The target is an RxLR effector protein from the plant pathogen Phytophthora parasitica, or possibly one domain of it.

Target sequence: MVKKGKATVSTKVRDMVLWKEYQKTIGKKFTDLQITEAWLRDGRTLDDVFDRWIRLDKSPKQAAKNLVAYGTTPGQLYNVLRNRNMNLREMRPIWQSVGMSDSQLRTIRLKLQG

The site is mostly helical, with adjoining loops, and mixes aromatic and charged side chains. The binder is an antibody Fv.

Starting design: VH: EVQLQESGPGLVQPSQSLSITCTVSGFSLTKAFMHWVRQSPGKGLEWLGVIGAFGLESYNAAFISRLSISKDNSKSQVFFKMNSLQTNDTAIYFCVREQILGSYHRYWGQGTLVTVSA VL: DVLMTQTPLSLPVSLGDQASISCRSSQTLSSGNRVSNLEWYLQKPGQSPKLLIYKVSNRFSGVPDRFSGSGSGTDFTLKISRVEAADLGVYYCFQFLLLRGTFGGGTKLEIK

Here is the predicted structure of the unmutated complex.
Amino acid sequence: MVKKGKATVSTKVRDMVLWKEYQKTIGKKFTDLQITEAWLRDGRTLDDVFDRWIRLDKSPKQAAKNLVAYGTTPGQLYNVLRNRNMNLREMRPIWQSVGMSDSQLRTIRLKLQG
Amino acid sequence: EVQLQESGPGLVQPSQSLSITCTVSGFSLTKAFMHWVRQSPGKGLEWLGVIGAFGLESYNAAFISRLSISKDNSKSQVFFKMNSLQTNDTAIYFCVREQILGSYHRYWGQGTLVTVSA
Amino acid sequence: DVLMTQTPLSLPVSLGDQASISCRSSQTLSSGNRVSNLEWYLQKPGQSPKLLIYKVSNRFSGVPDRFSGSGSGTDFTLKISRVEAADLGVYYCFQFLLLRGTFGGGTKLEIK
Repeated sequence: MVKKGKATVSTKVRDMVLWKEYQKTIGKKFTDLQITEAWLRDGRTLDDVFDRWIRLDKSPKQAAKNLVAYGTTPGQLYNVLRNRNMNLREMRPIWQSVGMSDSQLRTIRLKLQG
Repeated sequence: EVQLQESGPGLVQPSQSLSITCTVSGFSLTKAFMHWVRQSPGKGLEWLGVIGAFGLESYNAAFISRLSISKDNSKSQVFFKMNSLQTNDTAIYFCVREQILGSYHRYWGQGTLVTVSA
Repeated sequence: DVLMTQTPLSLPVSLGDQASISCRSSQTLSSGNRVSNLEWYLQKPGQSPKLLIYKVSNRFSGVPDRFSGSGSGTDFTLKISRVEAADLGVYYCFQFLLLRGTFGGGTKLEIK
């Protein structure tokens, strides 16, 4: 479950077309973080936003980086990764890439499996 | 304590530009959406636009050609600039804080009256 | 942009009456994985608007339980079970979808 194939045109995130038109209108490109912010403000879950980045061919590390930069907590990130059926070996590279410690991961896993 | 204070020119002549500064305290602009709203006797409340915690801008379609919103996080200031004012732009202009995570809160400034008159 | 049509424009009541205010959107605010960002505000004379209800039905902190919000899709309602003098003023609905907001036209709640 860790790796996914490339998203096809049929799995493309529909509201990205609207935002590309809007970017042209204002003369600015939106960063990944700004798009993440917009999706979450529009009422989407962390899980949905993570999956949207994967469908747009971002790596799990980059998708996690976008959520954490927005302010996602270590516990919230753990749940997103666990909901994708990742084991600790699959989680750790992603976890470390966003600057979170292995001891945090162990503590959160013990608390939530408890 | 969260505080928002709008500071604007009060009186503007037609065809001139309007600049309003919203100065905030008690929170970080890096953790808030900052909206601009105006209120006029004829039209009630009108949403004008927003700047996100990370600088994403979005505008009411009727205003996008003449409105820009920006901010300076280090000065805790949000800037509103609208060009080509006409008399029907006379209104009370508000900045409004929306918190991006945590408890759901909306904090309104007291507003600043802008009169457009020759 | 989403158009919000609010009715009635004026709602005369006696104190103690139930009041009901309607807001209709030009497109659905409820779909799939999306939480509807529909809010209700009360504005009293000389004051900034104050949040009453967020995300359709959640009362903001300190709002009395005589206020309730409901609805889905394009149709939303604010109800006040027993109107008090403190409830008089202008009510606005507000939606925020794809980073673009729209207020309804307002409903003045006033004494007969």

Numbering runs sequentially along each chain. Binder residues are marked VH or VL, and unmarked residues belong to the target. Each step mutates the baseline, meaning the best design so far. All structures and effects on binding are computed, not measured.

Is VL Phe96Tyr harmful or helpful to the complex with the target? Harmful, by prediction, so the baseline stays. VL Phe96, in CDR-L3, rests against Arg41. Tyrosine keeps the ring and adds a hydroxyl, yet the variant has no reliable pose, so contacts cannot explain the loss.

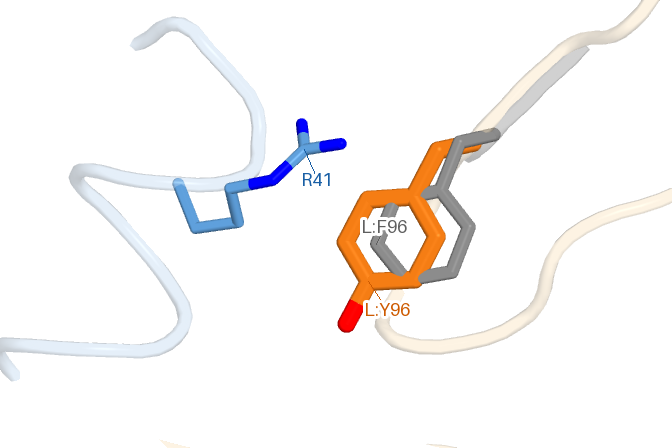
VL Phe96Tyr beside Arg41, with the old side chain gray, the new one orange and the target's residues blue. These views use one predicted model apiece and draw its polar contacts as dashes; the text goes by what most predictions agree on, which may be fewer bonds.

How does VH Leu56Phe change affinity for the target? The prediction is that it rises, and the variant becomes the baseline. In CDR-H2, the leucine lies against Phe30, Gln34 and Ala38. Phenylalanine keeps those neighbors and also reaches Trp19, Tyr22 and Glu37, while the backbones of VH Gly55 and VH Phe56 gain hydrogen bonds to Glu37. The larger ring probably fills this aromatic-lined patch more completely.

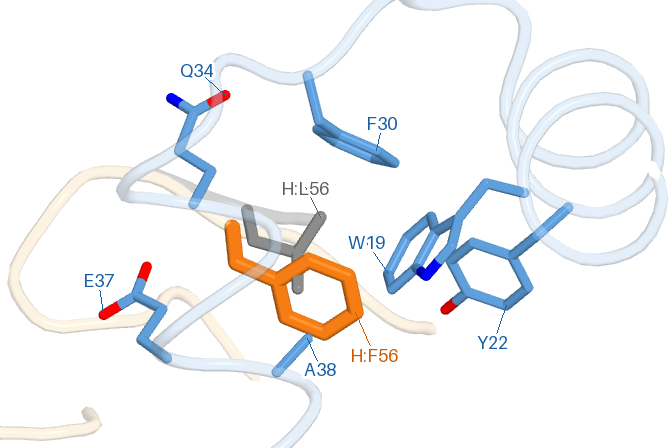
VH Leu56Phe among Trp19, Tyr22, Phe30, Gln34, Glu37 and Ala38.

Which better describes the VH Gly52Lys + VL Val35Tyr + VL Phe96Tyr + VL Leu97His variant: a stronger binder than the baseline, or a weaker one? A much weaker one, as modelled, and it is dropped. In the baseline, VH Gly52 grazes Glu37, VL Val35 in CDR-L1 bonds backbone to backbone with Gly43, VL Phe96 meets Arg41, and VL Leu97 brushes Asp42. The added bulk may crowd the interface, but the pose is uncertain and no single mutation can be blamed.

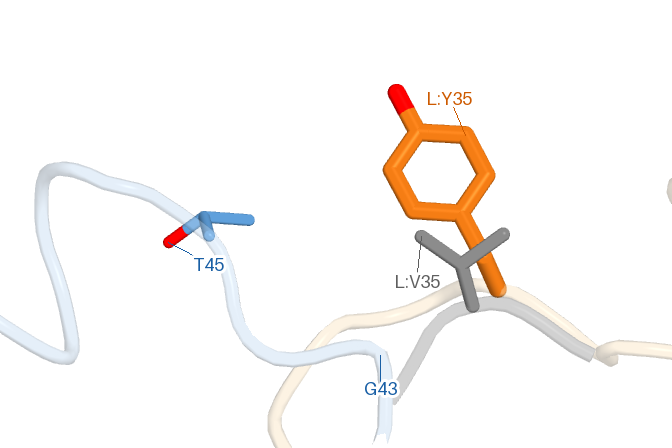
VL Val35Tyr near Gly43 and Thr45, with the variant laid onto the earlier design's pose.

Would the VH Gly55Asn variant be preferred over the baseline for engaging the target? No, the baseline is predicted to bind better and is retained. VH Gly55 hydrogen-bonds to Glu37 through its backbone, whereas the variant cannot be placed with confidence. CDR-H2 may need glycine's conformational freedom to make that bond.

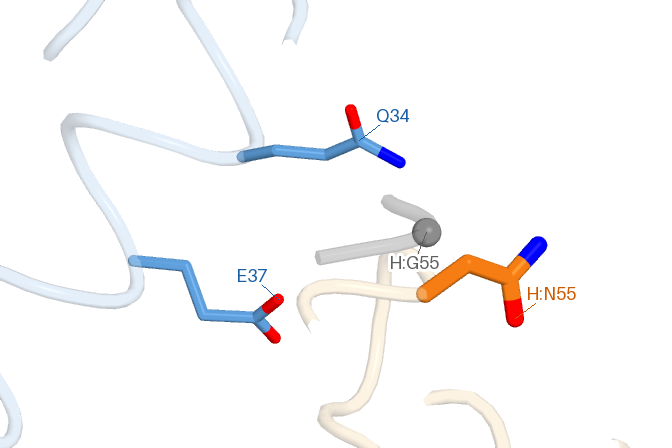
VH Gly55Asn near Gln34 and Glu37.

Does VH Ser58Pro compromise binding relative to the baseline? Yes, severely in the prediction, so it is discarded. VH Ser58, further along CDR-H2, hydrogen-bonds to Tyr22. Proline lacks both a hydroxyl and a backbone NH, and it constrains the chain. Lost bonding or a distorted loop could be responsible, but no dependable pose emerges to tell them apart.

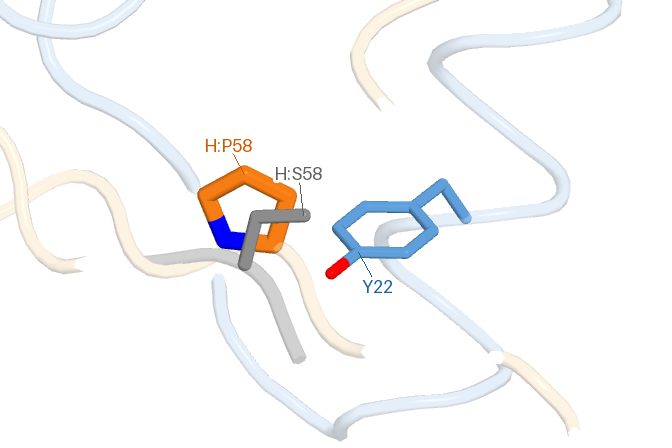
VH Ser58Pro beside Tyr22.

Quick sanity check on VH Phe56Glu + VL Leu97Val: gain, loss, or wash? A large predicted loss, and neither is kept. The pair replaces the ring that contacts Trp19, Tyr22 and Phe30, and shortens a leucine that only skims Asp42. A carboxylate in an aromatic patch next to Glu37 is the likelier culprit, although the mutations are not separated and the variant's placement is unclear.

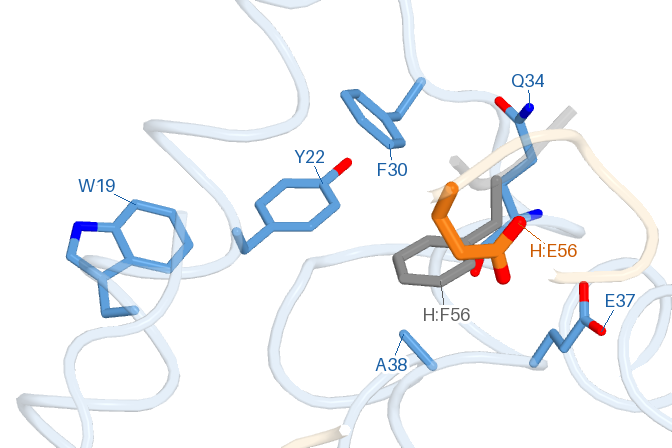
VH Phe56Glu among Trp19, Tyr22, Phe30, Gln34, Glu37 and Ala38.

Is VH Gly55Leu harmful or helpful to the complex? It is predicted to be very harmful, and the glycine stays. With no trustworthy pose, the fate of the backbone bond to Glu37 is unknown. Polar asparagine and nonpolar leucine both fare worse here, which suggests a problem of space or backbone shape more than polarity.

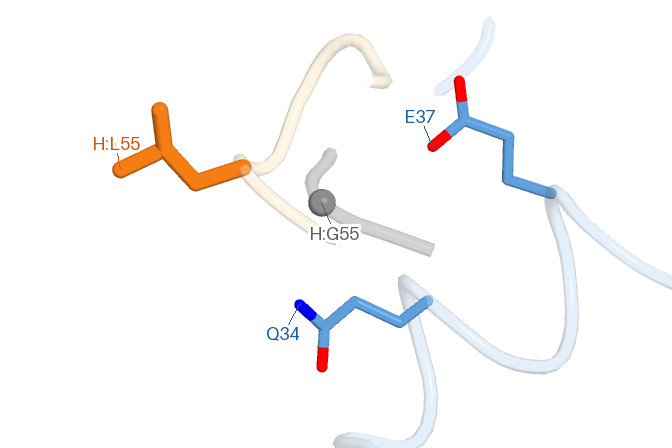
VH Gly55Leu near Gln34 and Glu37.

How does VL Leu99His change affinity for the target? It raises the computed affinity and is carried forward. This CDR-L3 leucine touches Trp19, Tyr22, Ala38 and Asp42, with a backbone hydrogen bond to Asp42. Histidine retains all of that except the Tyr22 contact. A polar ring may suit a spot between tryptophan and aspartate, but the contacts alone do not account for the gain.

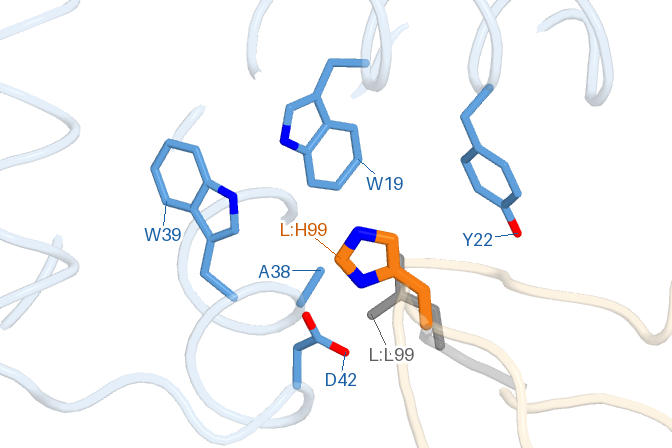
VL Leu99His with Trp19, Tyr22, Ala38, Trp39 and Asp42.

Is the VH Gly102Asn + VL Phe96Tyr variant a stronger binder than the baseline, or a weaker one? A stronger one, by prediction, and both mutations join the baseline. In CDR-H3, VH Gly102 has no consistent contact, while the asparagine just reaches Gln76. VL Tyr96 keeps the packing against Arg41 and adds Asp42. The same tyrosine was unfavorable alone in the starting design, so either the asparagine outweighs it or the changed surroundings now suit it.

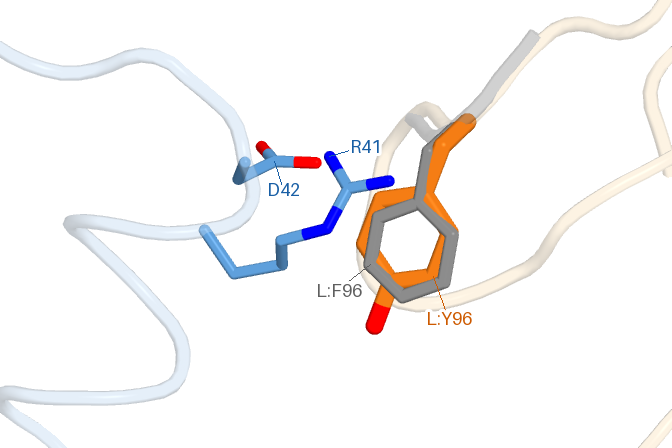
VL Phe96Tyr beside Arg41 and Asp42.

Would the VH Lys31Arg + VH Ala53Phe variant be preferred over the baseline? No; they are expected to bind about equally, so the baseline stands. In CDR-H1, arginine hydrogen-bonds to the backbone of Ala69 and Tyr70, where lysine had no lasting contact. VH Phe53 preserves the alanine's backbone bond to Glu37 and leans on Tyr70. VH Phe54 gains Ala69, but VH Leu101 loses Gly71. New contacts need not add up to a better design.

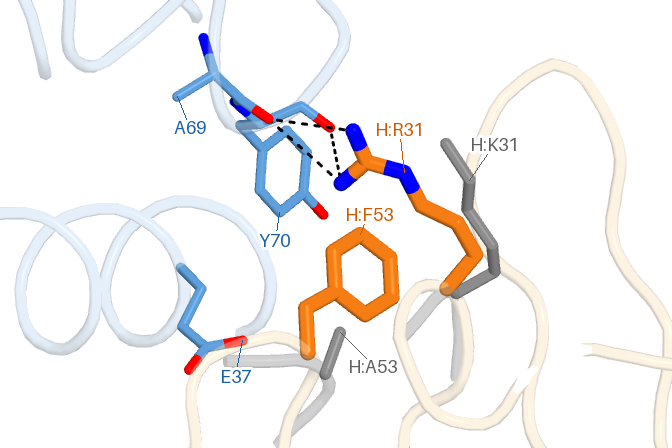
VH Ala53Phe and VH Lys31Arg near Glu37, Ala69 and Tyr70.

Does VH Phe54Leu + VH Gly55Ser + VH Asn102Tyr + VL Arg100Val compromise binding relative to the baseline? Yes, the modelled drop is steep, and the set is rejected. In the baseline, VH Phe54 lies against Leu33, Glu37 and Tyr70, and both it and VH Gly55 make backbone bonds to Glu37. VH Asn102 and VL Arg100 only brush Gln76 and Tyr22, respectively. Disturbing CDR-H2 is a plausible cause, consistent with the other VH Gly55 variants, but the pose is unresolved and the blame cannot be assigned.

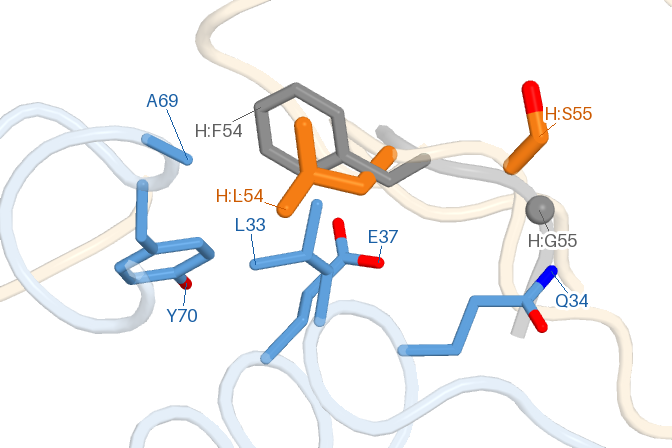
VH Phe54Leu and VH Gly55Ser near Leu33, Gln34, Glu37, Ala69 and Tyr70.

Quick check on VH Phe33Val: gain, loss, or wash? A predicted loss, so phenylalanine remains. This CDR-H1 ring spans Glu37 and Arg41, whereas valine reaches only Arg41. Although VH Phe54 picks up Ala69, the backbone bonds from VH Gly55 and VH Phe56 to Glu37 disappear, as does VH Phe56's packing against it. The ring may hold Glu37 in position for CDR-H2.

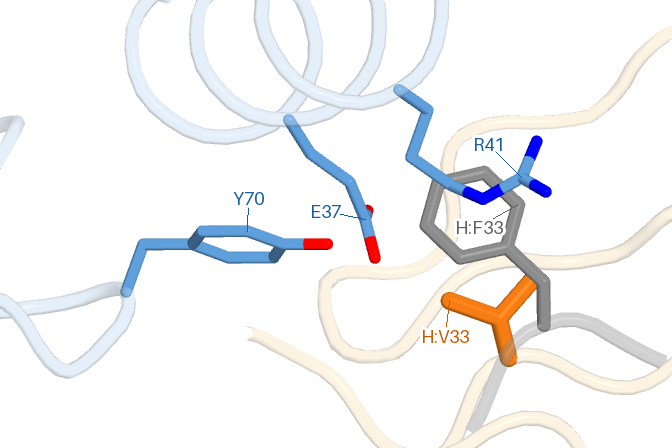
VH Phe33Val with Glu37, Arg41 and Tyr70.

Is VH Lys31Arg + VH Ala32Pro + VH Ala53Phe + VL Leu98Asn harmful or helpful to the complex? Helpful, as computed, and all are adopted. Unlike the lysine, VH Arg31 bonds to the Ala69 backbone and engages Tyr70. VH Phe53 and VL Asn98 preserve backbone bonds to Glu37 and Asp42, respectively, while VH Pro32, like the alanine, makes no steady contact. VH Phe33 gains Tyr70 and VH Phe54 gains Gln34 and Ala69, though framework VH Ile64 loses Thr25.

Since the arginine and phenylalanine pair was neutral, the gain seems to need the proline, the asparagine or both. Proline might stiffen CDR-H1 in a useful shape, but its effect is not isolated.

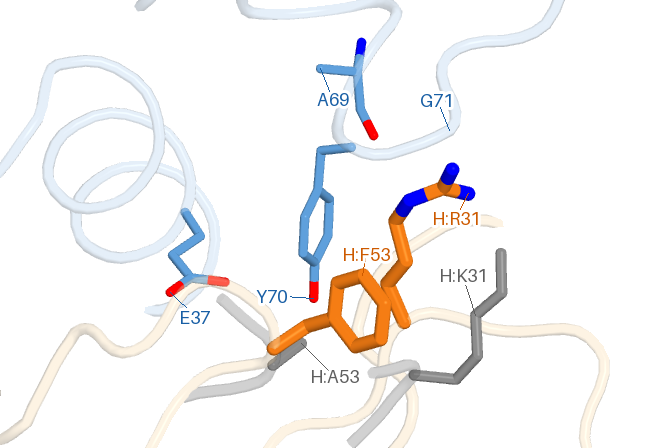
VH Lys31Arg and VH Ala53Phe near Glu37, Ala69, Tyr70 and Gly71.

How does VH Gly52Arg change affinity for the target? It is expected to lower it sharply and is not kept. VH Gly52 sits in CDR-H2, lightly touching Glu37. A positive charge might seem a natural partner, but the variant finds no convincing pose. There may simply be no room for a side chain.

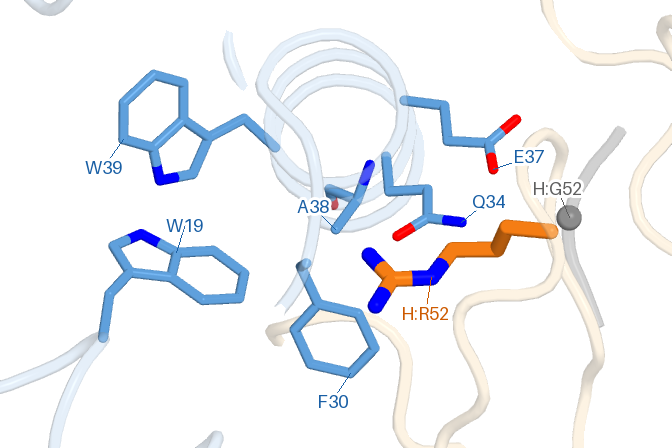
VH Gly52Arg, laid onto the earlier design's pose, near Trp19, Phe30, Gln34, Glu37, Ala38 and Trp39.

Which better describes the VH Gly52Ala variant: stronger than the baseline, or weaker? Far weaker in the model, so the baseline holds. Alanine loses the glycine's light contact with Glu37. The backbone bonds from VH Arg31 to Tyr70 and from VH Phe53 to Glu37 go too, and VH Phe56 leaves Tyr22. A new backbone bond between VL Asn33 and Thr45 does not compensate. Even a methyl group appears to shift the fit, suggesting that size or backbone geometry matters here more than charge.

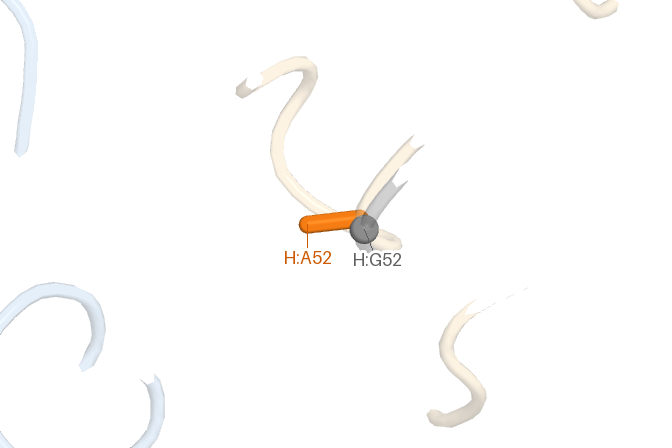
VH Gly52Ala, with the old binder laid onto the new pose and no target residue close enough to be drawn.

The best design overall carries VH Lys31Arg + VH Ala32Pro + VH Ala53Phe + VH Leu56Phe + VH Gly102Asn + VL Phe96Tyr + VL Leu98Asn + VL Leu99His. It is predicted to bind far better than the starting design, and its interface is modelled with confidence.

Final design: VH: EVQLQESGPGLVQPSQSLSITCTVSGFSLTRPFMHWVRQSPGKGLEWLGVIGFFGFESYNAAFISRLSISKDNSKSQVFFKMNSLQTNDTAIYFCVREQILNSYHRYWGQGTLVTVSA VL: DVLMTQTPLSLPVSLGDQASISCRSSQTLSSGNRVSNLEWYLQKPGQSPKLLIYKVSNRFSGVPDRFSGSGSGTDFTLKISRVEAADLGVYYCFQYLNHRGTFGGGTKLEIK

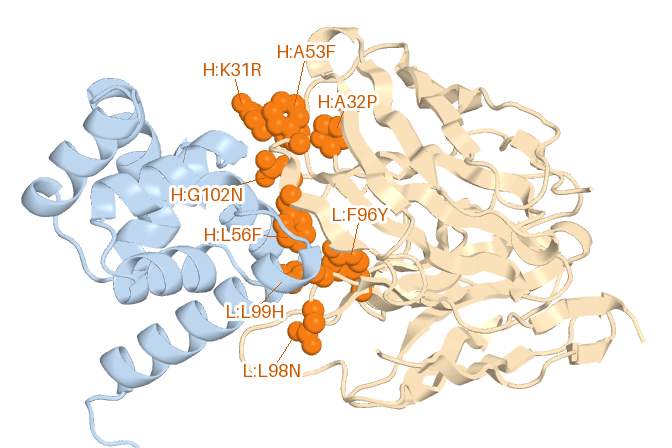
The whole final complex, with the target pale blue, the binder pale orange and side chains that differ from the start as orange spheres.

For this target, the predictions favor a CDR-H2 that grips Glu37 through the backbone of VH 53 to 56. They favor glycine at VH 52 and 55, phenylalanine at VH 56 against Trp19, Tyr22 and Phe30, and phenylalanine at VH 33 across Glu37 and Arg41. VH Ser58 bonds to Tyr22, and histidine is preferred to leucine at VL 99 beside Asp42. VH Arg31 and VH Phe54 near Tyr70, VL Tyr96 near Arg41 and Asp42, and VH Asn102 bonding to Gln76 also belong to the favored interface, though their individual benefit is unproven. Salt bridges from VH Glu57 to Lys28, VH Glu98 to Arg41 and VL Arg34 to Asp42 are present but untested. The predictions argue against side chains at VH 52 or 55, proline at VH 58, a smaller residue at VH 33 and, less directly, an acid at VH 56.